Side-chain replacements in a minibinder against an SMP-30/Gluconolactonase/LRE-like domain

The site on this SMP-30/Gluconolactonase/LRE-like region domain-containing protein posed a mixed chemical problem. Its loops and short helices presented basic, acidic and nonpolar side chains, so an 84-residue binder had to cover greasy surface while accommodating charges of both signs. All structures and changes in binding described here were computed, not measured.

Target sequence: MFMTPECVAPTGCTLGEGPLWSPSEGFLWWVDIKRAKLHRYNPRTGNTRRYDLPIRASTLALFDGNILMAGEREIGIYDPATEAYERLRTLDAEPISNRTNDGGIAPDGSFWFGTMDDAQKVAQGNYYRYTSDGKLEPLRLPSVMITNTFQFSPDGSVFYTCDSVEQEVLSFQHEIGTGKVTDRKVLANTFELSGYPDGSAVDSEGCLWTCLWDASRIVRLTPDGEIDRTITLAAPRPTSLTFGDEDLKTLFITTARAGMSFPQLDSRPLSGSLFAVRVDVPGLPPREFGKARE

Starting binder sequence: MSKRIDIELGLLFDRHWDDDDLEKMLAELAEFLKAKLGDLVTEEEFEEILKDIVEHIRAKWREYKGSGSLTDYYDILKFTFEVD

Structure prediction before any mutation:
Amino acid sequence: MFMTPECVAPTGCTLGEGPLWSPSEGFLWWVDIKRAKLHRYNPRTGNTRRYDLPIRASTLALFDGNILMAGEREIGIYDPATEAYERLRTLDAEPISNRTNDGGIAPDGSFWFGTMDDAQKVAQGNYYRYTSDGKLEPLRLPSVMITNTFQFSPDGSVFYTCDSVEQEVLSFQHEIGTGKVTDRKVLANTFELSGYPDGSAVDSEGCLWTCLWDASRIVRLTPDGEIDRTITLAAPRPTSLTFGDEDLKTLFITTARAGMSFPQLDSRPLSGSLFAVRVDVPGLPPREFGKARE
Amino acid sequence: MSKRIDIELGLLFDRHWDDDDLEKMLAELAEFLKAKLGDLVTEEEFEEILKDIVEHIRAKWREYKGSGSLTDYYDILKFTFEVD
């Protein structure tokens, strides 16, 4: 039933992130933030492809057959068929030293994402909501060191997020169709697992799968904050994950080599690769920018 | 009779690094290589291997810093040495 994650694409990313399943194409997309690359994996053939990006994109979303991305201090759209990038919006309030980090699509089709200090020196990461009419809204959440996890419960009434350095996952009540979140709660602490929560994905039972950076693990959190599953992988720094394949029963897990010592890389040579594991509870169909989930 | 030593290194430079960061990485690399090679080669052979690797990395560093790149640097470096 539960298998060990296996390397399916040995890409050796410096900072693999932003995994995105495209059901219409049958491809998994993800980025290497630090090298400004976009990767594509075809699970039917095992084939990979790499694209050069003009920005260090950190998070991806489906948008009208193209890829919406956030990177640097901007939002844009990328067409992999033509390799054309178009900037849609700049983040004019952001310090020049910041870049985007994680993001996700809300049930109303709006793009929620965060920023961070690129050098990770100052807690000046901010939260945003971007709607398909082009409106960019700063969210009323405190600035943090590293914005990670932008996930919504299946009905959209709960928003999950974290500042990775705090080693806790937060939940908020969410007013669907708006950027309003209330009733902040610590859903879970990761101190006892010695890991830093990074990217996440919600499954069809409403449980939140979260990567634990520096803990070689992904964990499954119930809506009540209990860890009911732990899966260990051969990479110390899992970064994010998403459900894919036609049945949505494969977790694709991105990983990083960034900051690893020479002995760590020697003992864990698949760090930075894409991993996959089969699970028994499927994910949810990916939300698309500009489309409300019905 | 000679022996062949093959070394493969994933070389990363962070865009935020300065020269002090490079020197820290090189010191960590020297420690790592000494642990891996110390029982396989003489001290003189080790010093020659380390010198060659470090000179190559420093050349890459100068090129990278001179390029004005906005991204991190990554390359896989491969070295082959013949030792007694």

In the starting model, Met25, Leu29 and Phe32 of the binder's first helix gathered around target Phe262, and binder Lys36 paired with target Asp266. Binder loops met target Lys34, Arg56 and Asp118. This design was the initial lead, and every replacement below was made in the binder.

Binding was examined for p.His16Thr+p.Leu29Ala, and the prediction was a loss relative to the current lead. Loop residue Thr16 still touched target Asp118 and Ala119 but lacked the histidine's hydrogen bond to Asp118. Ala29 offered target Phe262 less nonpolar surface than leucine had. Either change could have been responsible, and a new hydrogen bond from binder Tyr74 to target Arg257 did not compensate.

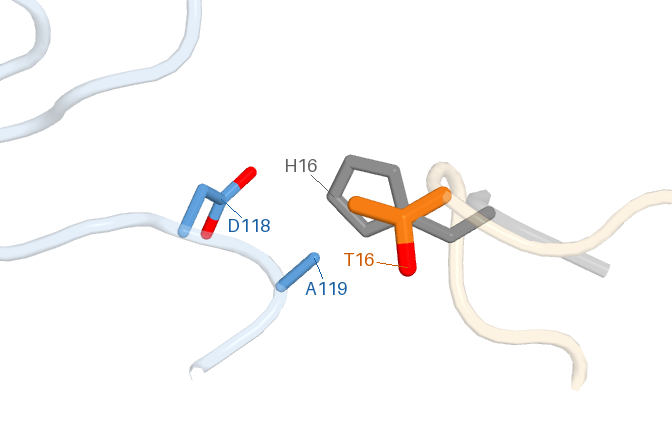
The p.His16Thr replacement, with the old side chain in gray, the new one in orange and target Asp118 and Ala119 in blue. Each close-up shows one of several predicted models, with close polar atoms joined by dashes; the description keeps to bonds found in a majority of the models.

The replacement p.Leu29Tyr pushed predicted binding sharply downward. Leucine had rested against target Phe262, whereas the tyrosine mutant could not be placed reliably on the target. A rigid ring with a polar tip was probably a poor fit there.

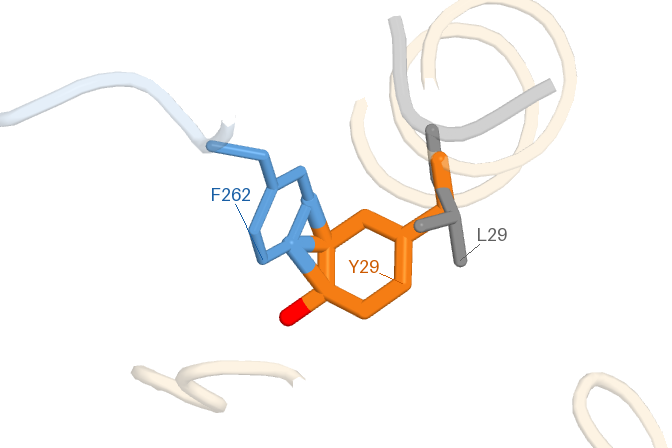
The p.Leu29Tyr replacement near target Phe262.

The p.Leu12Phe+p.Glu28Leu mutant was modelled to bind far less tightly than the current lead. Leu12, in the first strand, had contacted target Thr14, and helical Glu28 had only grazed target Phe262. No dependable complex emerged, so the effects of added bulk and lost charge could not be separated.

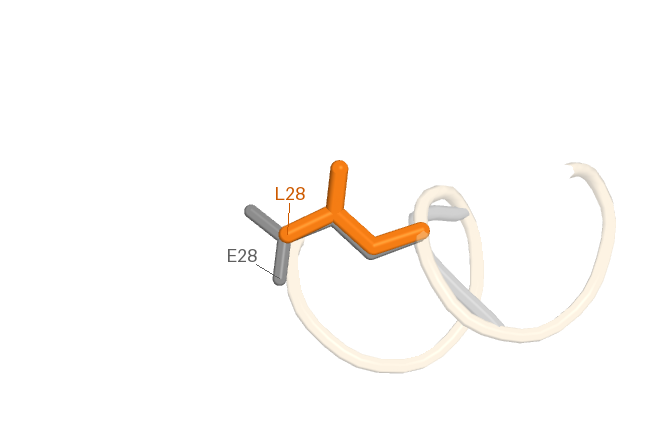
The p.Glu28Leu replacement, overlaid on the earlier design's pose, with no target residue near enough to be drawn.

With p.Tyr74Gln, predicted binding rose greatly. Tyrosine, in the second strand, had simply lain against target Arg35. Glutamine kept that contact and added hydrogen bonds to target Arg257 and the backbone of target Gly12, while binder Leu12 shifted from target Thr14 to Arg257. A flexible amide that both donates and accepts hydrogen bonds apparently suited this polar spot better than a ring. This mutant became the lead.

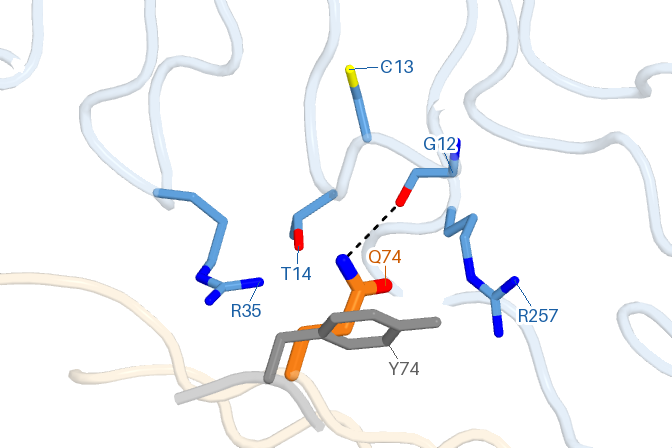
The p.Tyr74Gln replacement among target Gly12, Cys13, Thr14, Arg35 and Arg257.

For p.Thr71Val, the expected affinity was essentially neither raised nor lowered. The loop threonine now lay against target Arg35; valine touched both Arg35 and target Arg56, and binder Gln74 gained a hydrogen bond to target Thr14. The two side chains are similar in shape, so the hydroxyl seemed dispensable. The lead kept threonine.

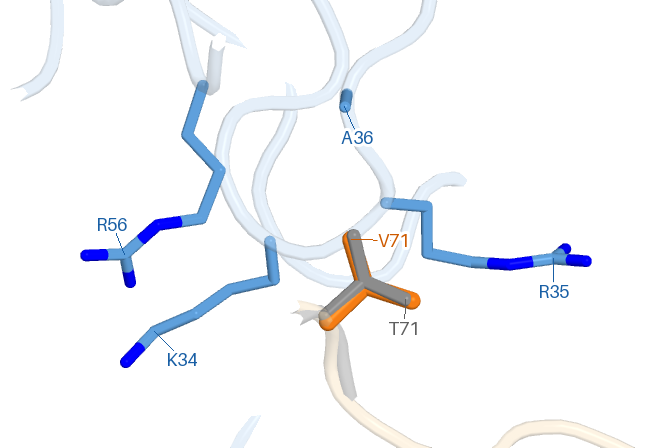
The p.Thr71Val replacement near target Lys34, Arg35, Ala36 and Arg56.

Evaluation of p.Phe32Tyr+p.Leu70Pro gave a predicted gain over the current lead. Tyr32 preserved the ring's contacts with target Phe262, Pro263 and Asp266 and added a hydrogen bond to Asp266. Pro70, like leucine, scarcely reached target Arg56, although it may have stiffened its loop. Binder Leu9 and Glu28 also settled against target Phe262, with Glu28 reaching target Ser261 too. The pair was carried forward without either replacement earning sole credit.

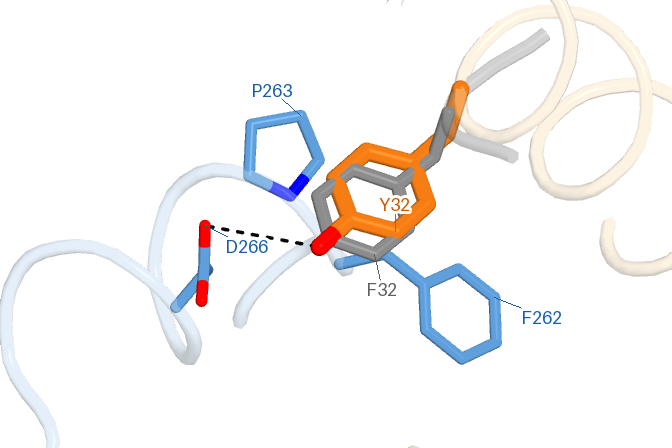
The p.Phe32Tyr replacement beside target Phe262, Pro263 and Asp266.

Introducing p.Leu12Phe+p.Pro70Ser moved computed binding downward. Phe12 contacted target Thr14 instead of Arg257, and Ser70 remained at the fringe of target Arg56. Binder Gln74 lost its hydrogen bond to target Arg257, and binder Glu28 left target Ser261 and Phe262. The bulkier strand residue, a looser loop or both may have disturbed the fit.

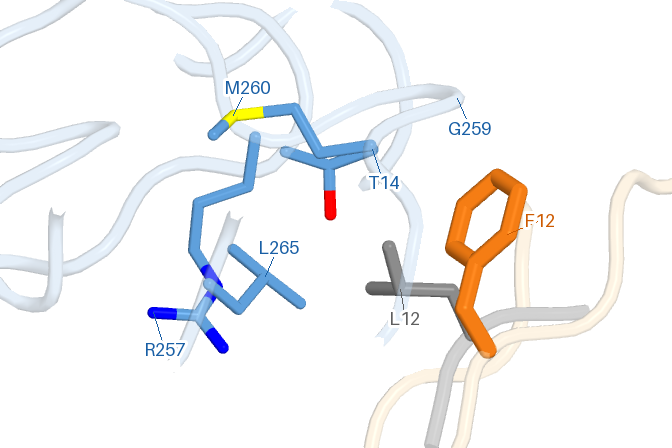
The p.Leu12Phe replacement near target Thr14, Arg257, Gly259, Met260 and Leu265.

The complex with p.Leu9Ala+p.Asp72Asn was predicted to be much weaker than that of the current lead, and its arrangement was uncertain. Leu9 had contacted target Phe262, while loop residue Asp72 had lain against target Lys34 and shared a backbone-to-backbone hydrogen bond with it. Trimming the nonpolar side chain and removing an acid beside a lysine were both plausible causes.

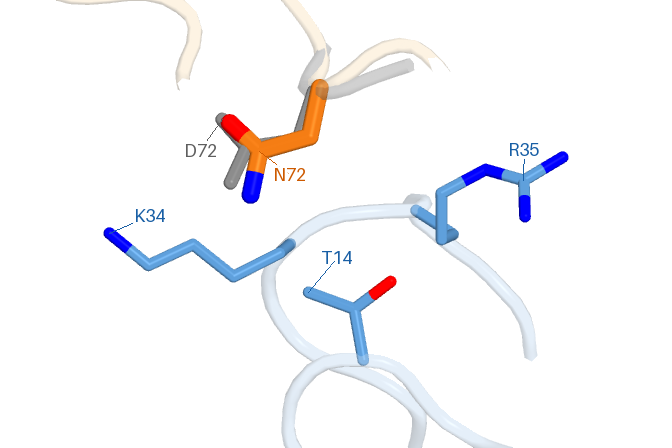
The p.Asp72Asn replacement, overlaid on the earlier design's pose, with target Thr14, Lys34 and Arg35.

Under p.Glu28Gln+p.Asp72Glu, computed binding was down steeply. Glu28 had touched target Ser261 and Phe262 and hydrogen-bonded to the Phe262 backbone, whereas Gln28 made no lasting contact. Glu72 kept the aspartate's interactions and added a salt bridge to target Lys34 and a backbone hydrogen bond to target Arg35, but binder Gln74 lost its bond to target Arg257. The local additions may have come at the expense of the wider fit.

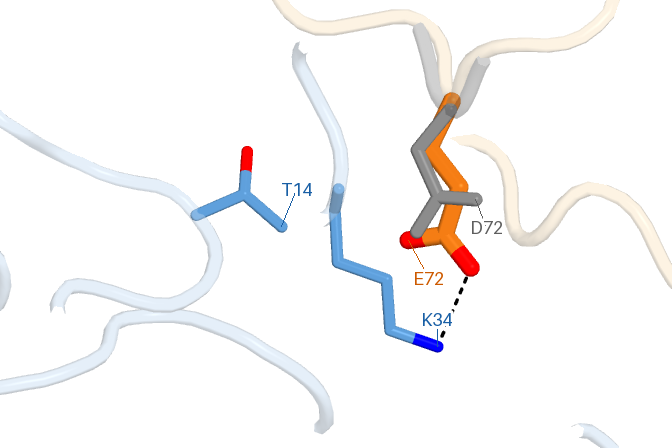
The p.Asp72Glu replacement beside target Thr14 and Lys34.

In the case of p.Arg15Pro, predicted affinity was greatly lowered. The loop arginine had formed a salt bridge with target Asp118 and lain against target Arg56 despite their like charges. Proline held neither, and a new contact between binder Asp72 and target Thr14 was no substitute. Loss of the ion pair was a likely cause, although proline could also have distorted the loop.

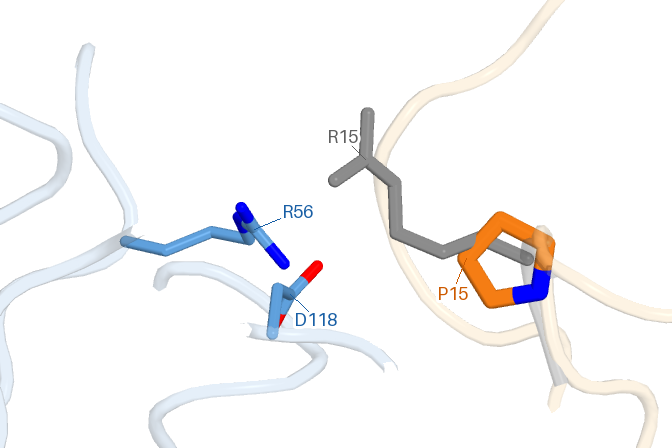
The p.Arg15Pro replacement with target Arg56 and Asp118.

When p.Tyr32Phe+p.Asp72Glu was assessed, the result was a large predicted loss against the current lead. Phe32 kept the ring contacts but not the hydrogen bond to target Asp266, and Glu72 again formed a salt bridge with target Lys34. Binder Leu9, Leu12 and Glu28 lost contact with target Phe262, Arg257 and Ser261, respectively. Glu72 had now appeared in two much weaker mutants, hinting that its extra methylene displaced the binder.

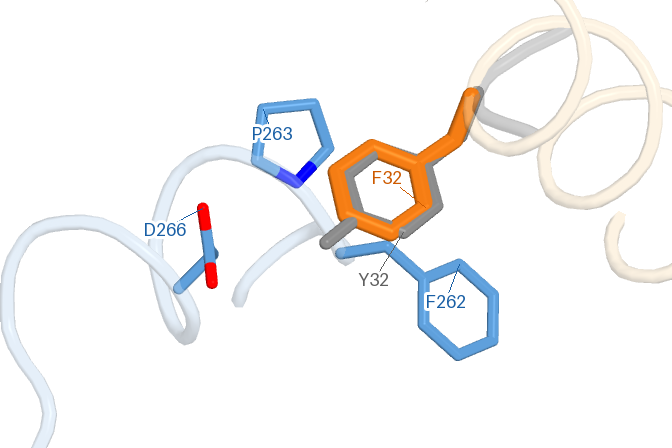
The p.Tyr32Phe replacement against target Phe262, Pro263 and Asp266.

The replacement p.Tyr32Leu drove modelled binding far downward. Tyrosine had spanned target Phe262, Pro263 and Asp266, but leucine yielded no trustworthy binding geometry. A branched aliphatic side chain probably could not reproduce the flat face of a ring.

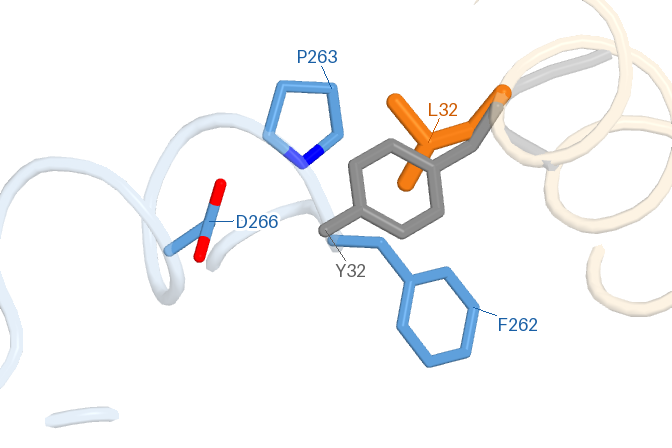
The p.Tyr32Leu replacement, overlaid on the earlier design's pose, with target Phe262, Pro263 and Asp266.

The p.Glu28Lys+p.Pro70Leu mutant was expected to bind much less tightly than the current lead, and no well-defined complex was obtained. It reversed the charge next to target Ser261 and Phe262 and removed the proline near target Arg56. Because Leu70 had been compatible with earlier complexes, suspicion fell more on Lys28, though it was not tested alone.

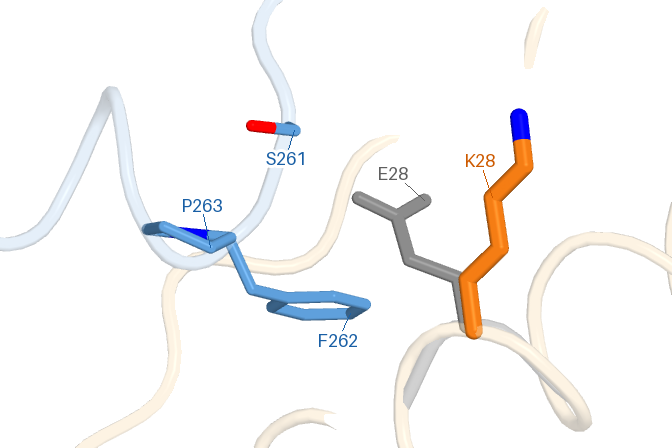
The p.Glu28Lys replacement, overlaid on the earlier design's pose, with target Ser261, Phe262 and Pro263.

With p.Leu9Glu+p.Leu29Trp, predicted binding fell markedly. Glu9 gave up the leucine's contact with target Phe262 and brought a negative charge close to target Asp266. Trp29 still touched Phe262, but binder Glu28 lost target Ser261. Charge repulsion and crowding could each have contributed.

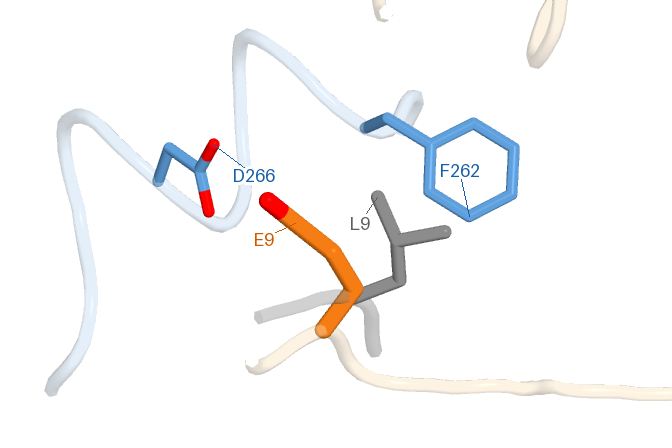
The p.Leu9Glu replacement near target Phe262 and Asp266.

For p.Asp72Arg, computed affinity was strongly lowered. The aspartate had fitted against target Lys34, whereas the arginine mutant found no convincing position. A long cation beside target Lys34 and Arg35 was probably unsuitable in both size and charge.

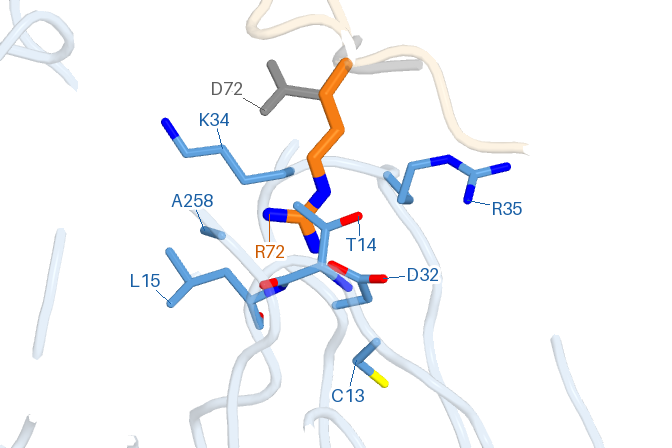
The p.Asp72Arg replacement, overlaid on the earlier design's pose, with nearby target residues including Thr14, Asp32, Lys34 and Arg35.

Binding was examined for p.Gly10Ile+p.Ile76Glu, and the prediction was a gain over the current lead. Gly10, in the first strand, had hardly reached the target, whereas isoleucine nestled against target Arg257 and Leu265. In the second strand, Ile76 had lacked a persistent partner, but glutamate formed a salt bridge with target Arg257. The pair seemed to complement both the aliphatic stem and the charged tip of that arginine, although their shares were unresolved. Both were adopted.

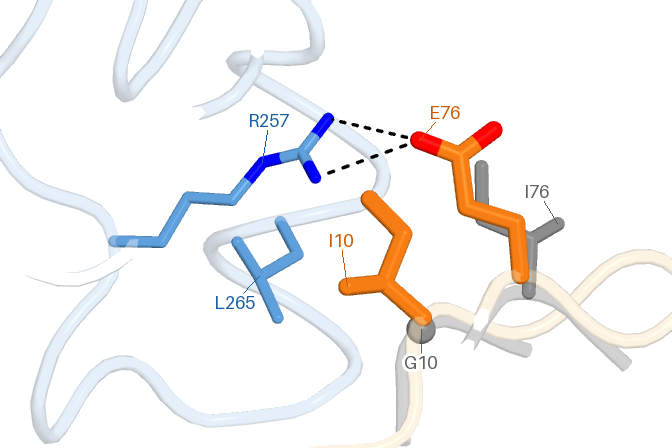
The p.Gly10Ile+p.Ile76Glu replacements with target Arg257 and Leu265.

On its own, p.Tyr32Phe left predicted binding about where it was. The ring still covered target Phe262, Pro263 and Asp266, and only the hydrogen bond to Asp266 disappeared. The hydroxyl thus appeared to add little in this background, which pointed tentatively to Pro70 for the earlier joint gain and to Glu72 for the earlier joint loss. The lead kept tyrosine.

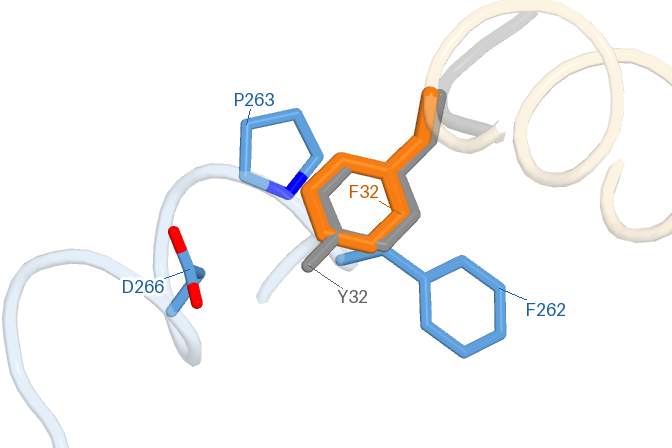
The p.Tyr32Phe replacement beside target Phe262, Pro263 and Asp266.

The best design overall carried p.Gly10Ile+p.Phe32Tyr+p.Leu70Pro+p.Tyr74Gln+p.Ile76Glu. It had a confidently modelled interface and was predicted to bind far better than the starting design.

Final binder sequence: MSKRIDIELILLFDRHWDDDDLEKMLAELAEYLKAKLGDLVTEEEFEEILKDIVEHIRAKWREYKGSGSPTDYQDELKFTFEVD

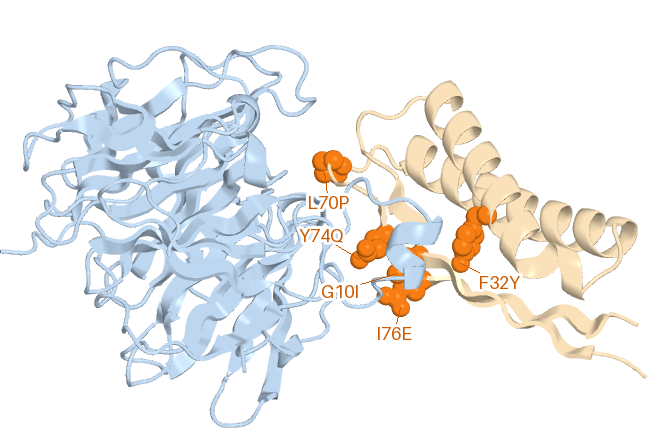
The whole final complex, with the target in pale blue, the binder in pale orange and side chains that differ from the start as orange spheres.

The predictions favored a nonpolar cluster around target Phe262, made of binder Leu9, Met25, Leu29 and either phenylalanine or tyrosine at position 32. Around target Arg257, they favored the amide of binder Gln74 and the pairing of Ile10 with Glu76, with Leu12 retained. Binder Arg15 and His16 served target Asp118, and the short acid Asp72 suited target Lys34. Binder position 71 accepted threonine or valine, while Pro70 may have helped indirectly.

The clearest changes to avoid, each predicted to be costly on its own, were proline at binder position 15, tyrosine at 29, leucine at 32 and arginine at 72. Evidence from paired replacements also argued, less firmly, against shrinking or charging Leu9, enlarging Leu12, replacing Glu28 or lengthening Asp72, even where the longer acid added a salt bridge.